Mutating an antibody Fv against a SiaC family protein

This site on a SiaC family regulatory phosphoprotein domain-containing protein from Bacteroidota posed a mixed chemical problem. Its helices set acidic side chains beside aromatic and aliphatic ones, while a neighbouring loop offered polar groups that would need new partners once stripped of water.

Target sequence: MEKHVIQEELKNCPGIVYYPDTNQLELVGRSIPENPELIFRRLDEWITLHFEKNKALNINIQLEYINSGSSKYLYEILKRLTGFGRSGNDVKMKWLYEEDDEAMLELGEHYRDTAGIPLQIEMIV

Starting Fv: VH: QVQLVQSGAEVKKPGASVKVSCKASGYTFPSYAIHWVRQAPGQGLEWMGYIFALNGKTKYNEKFKGKATMTSDTSASTAYMELSSLRSDDTAVYYCARPGFPFTRGLEYWGQGTTVTVSS VL: DIVMTQSPSTLSASVGDRVTITCKASQSIYTGLAWYQQKPGKAPKLLISDASNLESGVPSRFSGSGSGTEFTLTISSLQPDDFATYFCQQYYSSKWTFGQGTKLEIK

Predicted starting complex, target first:
């Protein structure tokens, strides 16, 4: 099945792509857009439609950088996905960070610990 | 309304310790890191570190490791910073501060500051 | 550590002037930069986050720009309330650093 591009990866905008064959949503690159609301609303709408017909989702988050403006919208996305998991859906969330990226590791830990978001935090080489 | 209220001014002799408190109200205290920032007289701002009350995690600026100890009491919604083995160059105003939203990093809310004076 | 260097250290200006304060980072910090205003005896006040995001309640005459290593704070028409010290701060790394400050004085 063909991948679904929710957001094209640009210099300052994260790539957001769903791969049906592996049931995997990927969020990658840099999130420093001028209007993060538009990007994350698109993702939120896709998530709604996805769980109308599906009971599972795997999401990988591998960001080089995310600004504060985007961080609050990503938080709402992760919180909503957690809610689907608590409602009986099979939701798996990975937070992938580069070996020396202490700030990205800390952000993943703060999401997990503050809101009980079940992130699997994993270092990549 | 979010409020951070710090303990009062302290005058100490060299070699003593001081413990500054920062009592939070108007929000869910464990959900936000509390940062500590110092300002020596006539000088700029210097980030000292943070404590995350939910899990007790701390991060220290290397300059203040061994000097500063950050703790919290979640039941009292209060963060603490203890300075040990005080010297005259520890004389400063010490602020606690918190981000505006979870996971944002700009320090939106600040305590009024606690002046610590170290003199013989 | 990421060193933040502000210029100028002191700026004299008159009410109505357009002023610009510069902050340079020793390495790229993307847009992970805040600007603070501080008046004597008061805690700092957050003006701008993410290099250019104007905080709620901050007058629109304040603006921020830049990314990477060079950043500016601009006050388009200086008001009497704007005479203060201004600090930039990076929060890109896990160890935060402030610039040394820029004192904005009445000419």
């Amino acid at each position: 099945m063909e991948k679904h591009v929710i957001q094209e990866e640009l210099k300052n905008c994260p790539g957001i792509v769903y791969y049906p064959d592996t049931n995997q949503l990927e969020l990658v690159g840099r999130s420093i857009p001028e209007n993060p609301e538009l990007i994350f609303r698109r993702l939120d709408e896709w998530i709604t439609l996805h769980f109308e017909k599906n009971k599972a989702l795997n999401i990988n988050i591998q960001l080089e950088y995310i600004n504060s403006g985007s961080s609050k919208y990503l938080y709402e996305i992760l919180k909503r996905l957690t809610g689907f998991g608590r409602s009986g859906n099979d939701v798996k969330m990975k937070w992938l960070y580069e070996e020396d990226d202490e700030a990205m590791l800390e952000l993943g830990e703060h999401y997990r610990d503050t809101a009980g978001i079940p992130l699997q935090i994993e270092m990549i080489v | 309304q979010v409020q951070l209220v710090q303990s009062g001014a302290e005058v100490k002799k060299p070699g003593a310790s001081v413990k500054v408190s920062c009592k939070a109200s108007g929000y869910t205290f464990p959900s936000y890191a509390i940062h500590w920032v110092r300002q020596a007289p006539g000088q700029g701002l210097e980030w000292m570190g943070y404590i995350f009350a939910l899990n007790g995690k701390t991060k220290y600026n290397e300059k203040f490791k061994g000097k500063a100890t950050m703790t919290s009491d979640t039941s009292a919604s209060t963060a603490y910073m203890e300075l040990s083995s005080l010297r005259s160059d520890d004389t400063a105003v010490y602020y606690c501060a918190r981000p505006g939203f979870p996971f944002t990093r700009g320090l939106e809310y600040w305590g009024q500051g606690t002046t610590v004076t170290v003199s013989s | 550590d990421i060193v933040m260097t502000q210029s100028p250290s002191t700026l004299s200006a008159s009410v109505g002037d357009r002023v610009t304060i510069t902050c340079k980072a020793s390495q790229s910090i993307y847009t992970g930069l805040a600007w603070y205003q501080q008046k004597p005896g008061k805690a700092p006040k957050l003006l701008i986050s993410d290099a250019s995001n104007l905080e709620s309640g901050v007058p629109s005459r304040f603006s921020g720009s830049g990314s990477g290593t060079e950043f500016t704070l601009t006050i388009s028409s200086l008001q009497p309330d704007d005479f203060a010290t201004y600090f930039c701060q990076q929060y890109y790394s896990s160890k935060w650093t402030f610039g040394q400050g820029t004192k904005l004085e009445i000419k």

All structures and outcomes here came from computational prediction, and none was measured in an assay. Residues were numbered sequentially along each chain, not by an antibody scheme.

With light-chain D50N, the first candidate was predicted to bind far less tightly than the starting design. Asp50, in CDR-L2, had rested against target Asn67 and Ser68 and hydrogen-bonded to the backbone of Ser68 and Gly69. The mutant could not be placed reliably. A carboxylate probably suited those backbone NH groups better than a neutral amide.

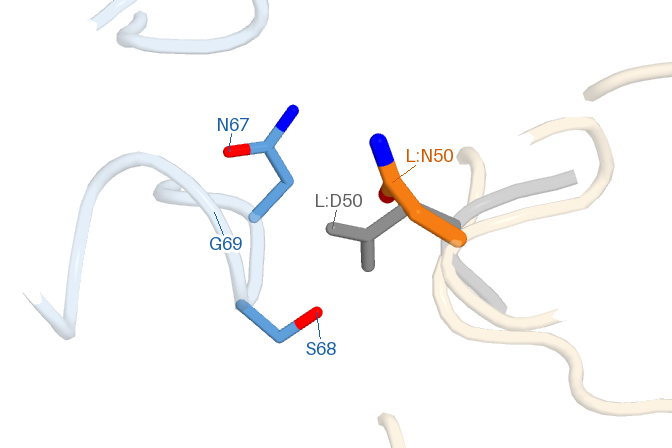
Light-chain D50N, with the old side chain gray, the new one orange, and target Asn67, Ser68 and Gly69 blue. Each close-up shows one of several predicted models, with close polar atoms joined by dashes; the text goes by what most predictions agree on, which may be fewer bonds.

In the starting binder, light-chain Y91L+S94G reduced predicted binding. In CDR-L3, Tyr91 had grazed target Tyr65 and Ser68, whereas Leu91 found no lasting partner. Gly94 lacked the hydroxyl of Ser94 and lost its hydrogen bond to target Glu102. Either loss could have outweighed the contacts gained elsewhere.

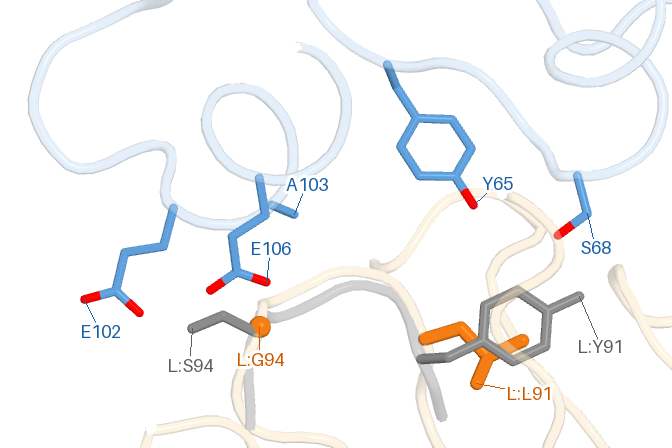
Light-chain Y91L+S94G near target Tyr65, Ser68 and Glu102.

After light-chain G32Y+Y91A, the Fv was expected to hold the target far more loosely than the starting design did. Both original residues had brushed target Tyr65, and the candidate gave no dependable pose. A ring in place of glycine may have crowded the target loop, although removing Tyr91 could also have mattered.

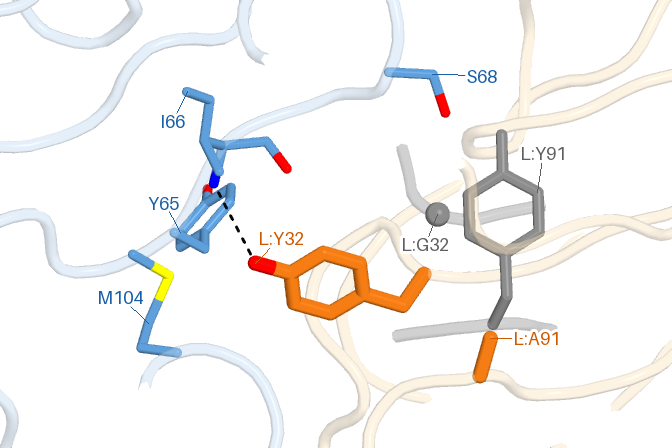
Light-chain G32Y+Y91A near target Tyr65, Ile66, Ser68 and Met104.

With heavy-chain Y50F+K57F, computed binding was far weaker. These CDR-H2 mutations removed a hydroxyl bonded to target Glu106 and a positive charge paired with target Glu109. The resulting complex was uncertain, but phenylalanines were plausibly poor partners for this acidic surface.

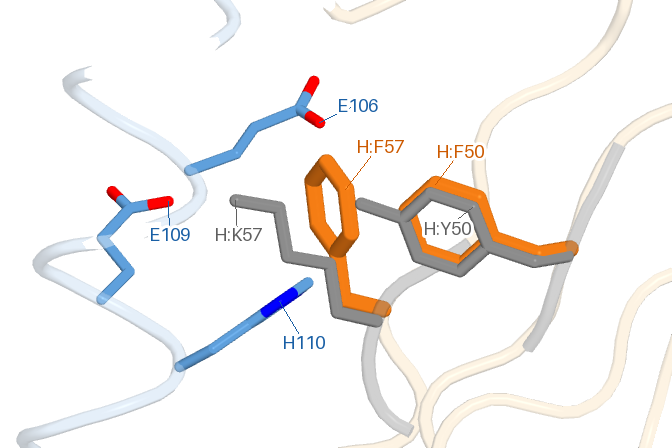
Heavy-chain Y50F+K57F laid onto the earlier pose, with target Glu106, Glu109 and His110.

Heavy-chain Y50K+F52I sharply reduced modelled binding. Lys50 replaced the hydrogen bond to target Glu106 with a salt bridge, while Ile52 lost the contact Phe52 had made with target His110. The new charge pair apparently could not make up for removing the aromatic rings.

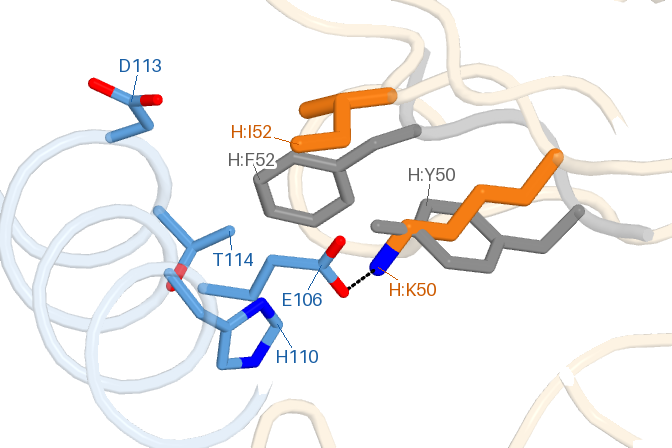
Heavy-chain Y50K+F52I near target Glu106 and His110.

After light-chain T31D, the Fv was predicted to hold on more tightly than the starting design. Thr31, in CDR-L1, had only skimmed target Ile32, Tyr65 and Asn67. Asp31 settled against Ile32 and Asn67 and hydrogen-bonded to the latter, suggesting that a short acceptor suited this polar loop. This candidate became the best design so far.

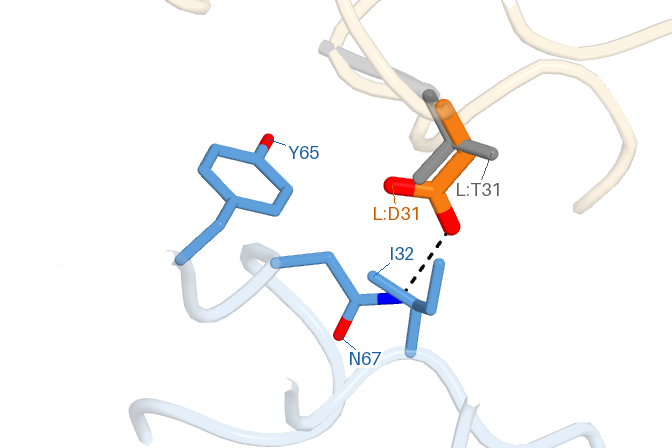
Light-chain T31D beside target Ile32, Tyr65 and Asn67.

With light-chain D31T+W96Y, the modelled Fv bound less tightly than the best design so far. Thr31 touched target Ile32 but gave up the hydrogen bond to target Asn67. Neither residue at light-chain position 96 engaged the target consistently, so the reversion was the likelier cause.

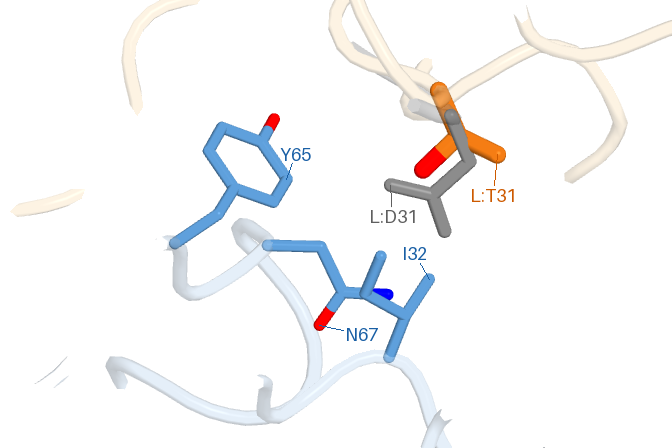
Light-chain D31T beside target Ile32, Tyr65 and Asn67.

In the Asp31 binder, heavy-chain T104A + light-chain D31I lowered predicted affinity. Ala104, in CDR-H3, scarcely reached target Ser68, where threonine had rested. Ile31 still lay against target Ile32 and Asn67, but its side chain could not hydrogen-bond. A new bond from light-chain Asp50 to target Asn67 seemingly did not compensate.

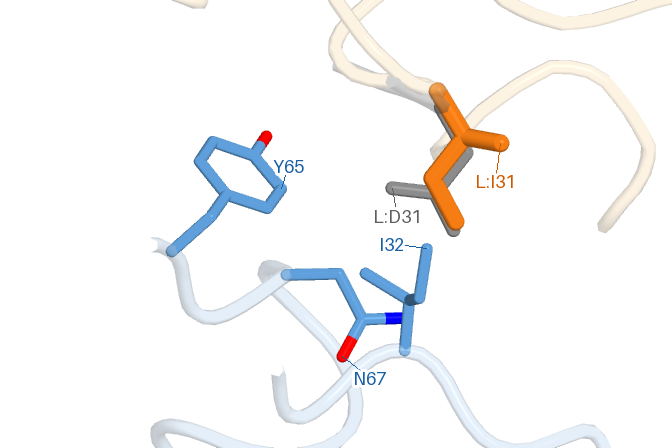
Light-chain D31I beside target Ile32, Tyr65 and Asn67.

After light-chain S93F, the computed grip was looser than that of the best design so far. Ser93 had lightly touched target Ala103, and Phe93 made no stable contact, while heavy-chain Lys57 gained a salt bridge to target Glu106. These contacts did not explain the decline.

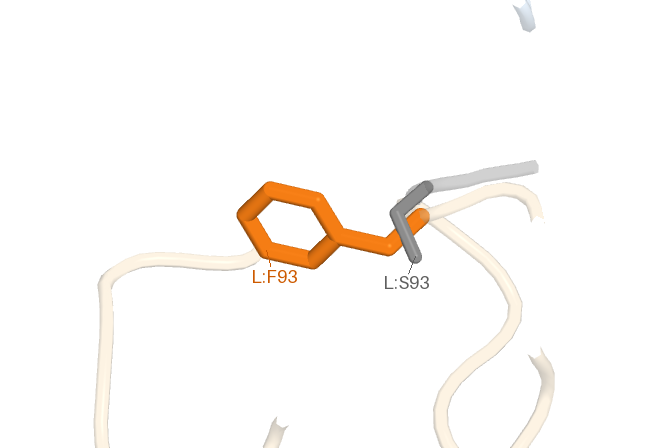
Light-chain S93F, with no target residue near enough to draw.

With heavy-chain A33Y + light-chain Y92K, the Fv was predicted to bind more tightly. Tyr33, in CDR-H1, reached target His110, which alanine had not, and Lys92 lay against target Tyr65 as tyrosine had. The added ring contact or the extra positive charge facing an acidic target might have helped. Both mutations were carried forward with light-chain Asp31.

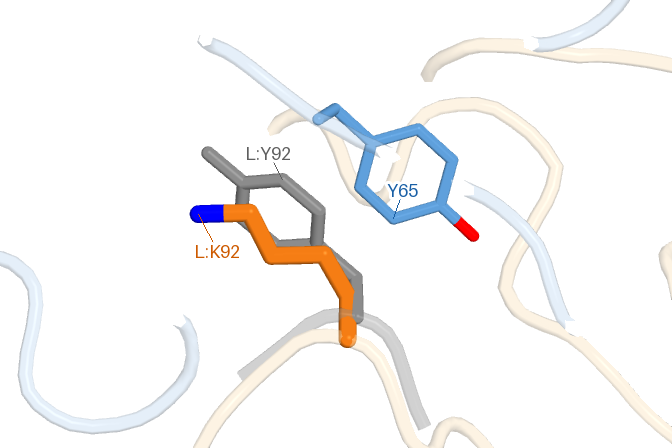
Light-chain Y92K beside target Tyr65.

In this new binder, heavy-chain R105Q + light-chain D50T weakened modelled binding. Arg105 had hydrogen-bonded to target Ile66 and Ser68, but Gln105 merely brushed Ser68. Thr50 stayed against target Asn67 without aspartate's bonds to the Ser68 and Gly69 backbone. Heavy-chain Lys59 also lost its salt bridge to target Glu106, so several polar losses may have shared the cost.

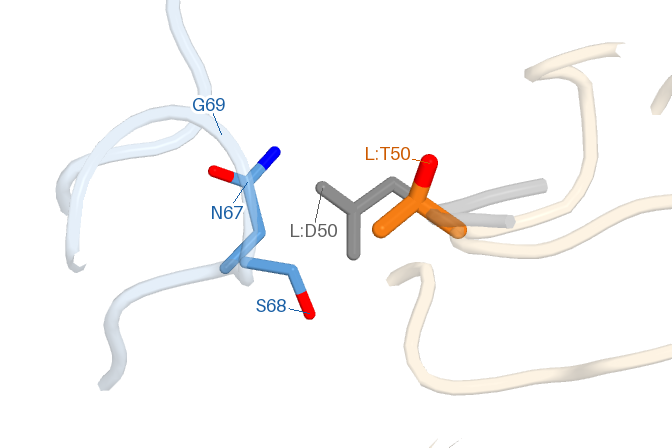
Light-chain D50T beside target Asn67, Ser68 and Gly69.

After heavy-chain T104G, the Fv was expected to hold on about as tightly as the best design so far. Glycine gave up threonine's packing against target Ser68 and Lys72. New hydrogen bonds, from the heavy-chain Phe103 backbone to target Ser71 and from heavy-chain Arg105 to the target Asn67 backbone, perhaps balanced that loss. Thr104 was retained.

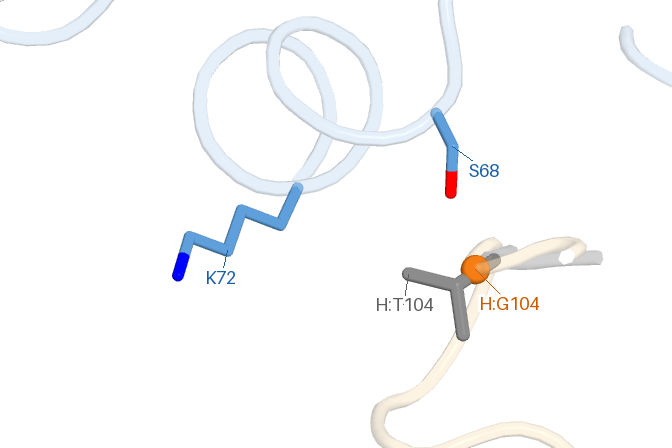
Heavy-chain T104G beside target Ser68 and Lys72.

With light-chain D31K, predicted binding was weaker. In the best design so far, Asp31 hydrogen-bonded to target Tyr65 as well as Asn67. Lys31 kept only the contact with target Ile32, and light-chain Gly32 lost its backbone bond to target Tyr65. A long, positive side chain apparently could not stand in for the short acceptor.

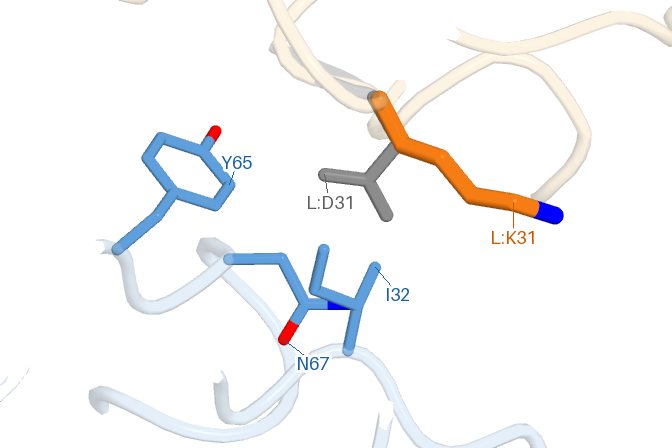
Light-chain D31K beside target Ile32, Tyr65 and Asn67.

In the same binder, heavy-chain P30T+F52H left computed binding essentially unaltered. Neither Pro30 nor Thr30 held a contact with the target. His52 preserved the ring contact that Phe52 now made with target Thr114 and added a hydrogen bond, whose benefit may have been spent on shedding water. Neither mutation was kept.

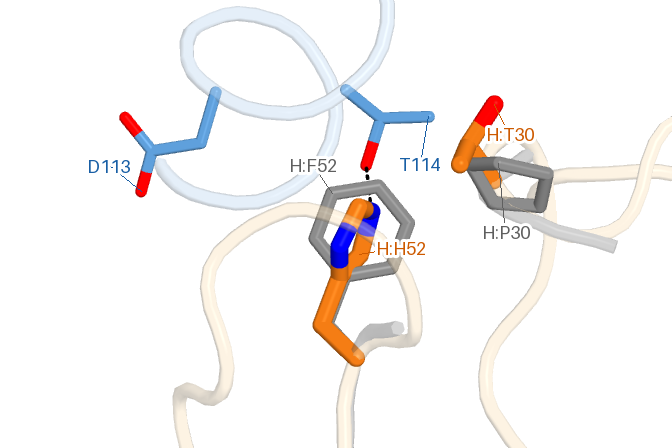
Heavy-chain P30T+F52H with target Asp113 and Thr114.

After heavy-chain F52P+R105Y, the predicted hold was about as tight as before. Pro52 lost touch with target Thr114. Tyr105 dropped the bond to target Ile66 but kept the one from its own backbone to target Ser68. Heavy-chain Phe103 gained contacts with target Ser71 and Ala115, possibly offsetting the losses. The candidate was not carried forward.

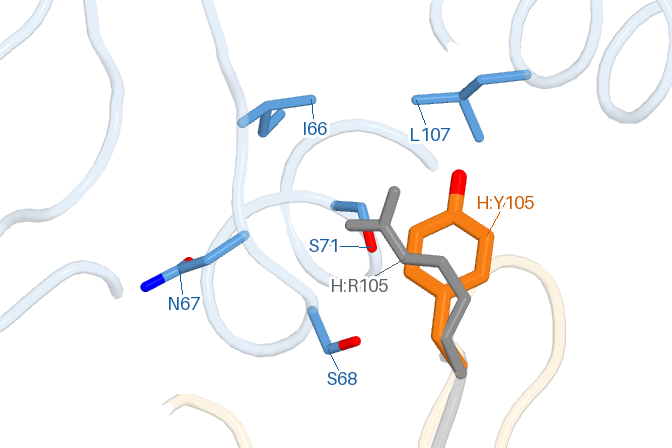
Heavy-chain R105Y near target Ile66, Ser68 and Ser71.

With heavy-chain Y33A + light-chain W96P, the modelled Fv bound about as tightly as the best design so far, which stayed unchanged. Ala33 no longer reached target His110, and Pro96, like tryptophan, had no steady partner. Contacts shifted along the heavy chain: Phe103 traded target His110 and Thr114 for Lys72, and Arg105 lost its bond to target Ser68, while Leu54 and Pro102 met target Asp113 and Thr114, respectively. Tyr33 thus seemed dispensable here, though it was never tested alone.

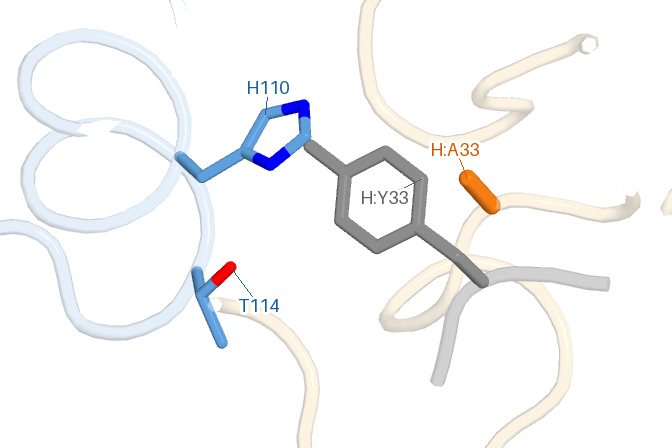
Heavy-chain Y33A near target His110 and Thr114.

The best design overall combined heavy-chain A33Y with light-chain T31D+Y92K. It was predicted to bind far better than the start, through a confidently modelled interface.

Final Fv: VH: QVQLVQSGAEVKKPGASVKVSCKASGYTFPSYYIHWVRQAPGQGLEWMGYIFALNGKTKYNEKFKGKATMTSDTSASTAYMELSSLRSDDTAVYYCARPGFPFTRGLEYWGQGTTVTVSS VL: DIVMTQSPSTLSASVGDRVTITCKASQSIYDGLAWYQQKPGKAPKLLISDASNLESGVPSRFSGSGSGTEFTLTISSLQPDDFATYFCQQYKSSKWTFGQGTKLEIK

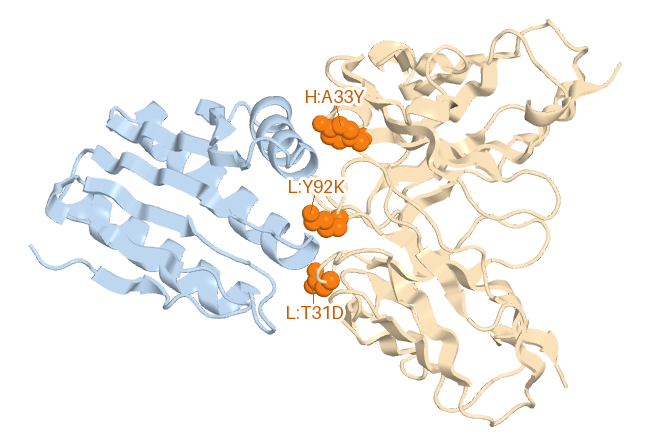
The final complex, with the target pale blue, the binder pale orange and the mutated side chains as orange spheres.

The predictions favored short, acidic side chains at light-chain positions 31 and 50, hydrogen-bonding to the target stretch from Tyr65 to Gly69. Single mutations supported both: aspartate beat threonine and lysine at 31, and far outdid asparagine at 50. Paired mutations argued less directly for keeping light-chain Gly32, Tyr91 and Ser94, and for heavy-chain Tyr50 and Lys57 as polar partners for the target's acidic helix.

Heavy-chain Phe103 lay in the patch around target Tyr75, Leu107 and Tyr111, heavy-chain Lys59 paired with target Glu102 and Glu106, and light-chain Tyr30 bonded to target Glu64, but none was varied. Heavy-chain positions 33, 52, 104 and 105 tolerated some substitutions. Predicted binding was best served by avoiding bulky rings at light-chain positions 32 and 93, purely hydrophobic replacements opposite the target's glutamates, and the loss of either of those light-chain aspartates.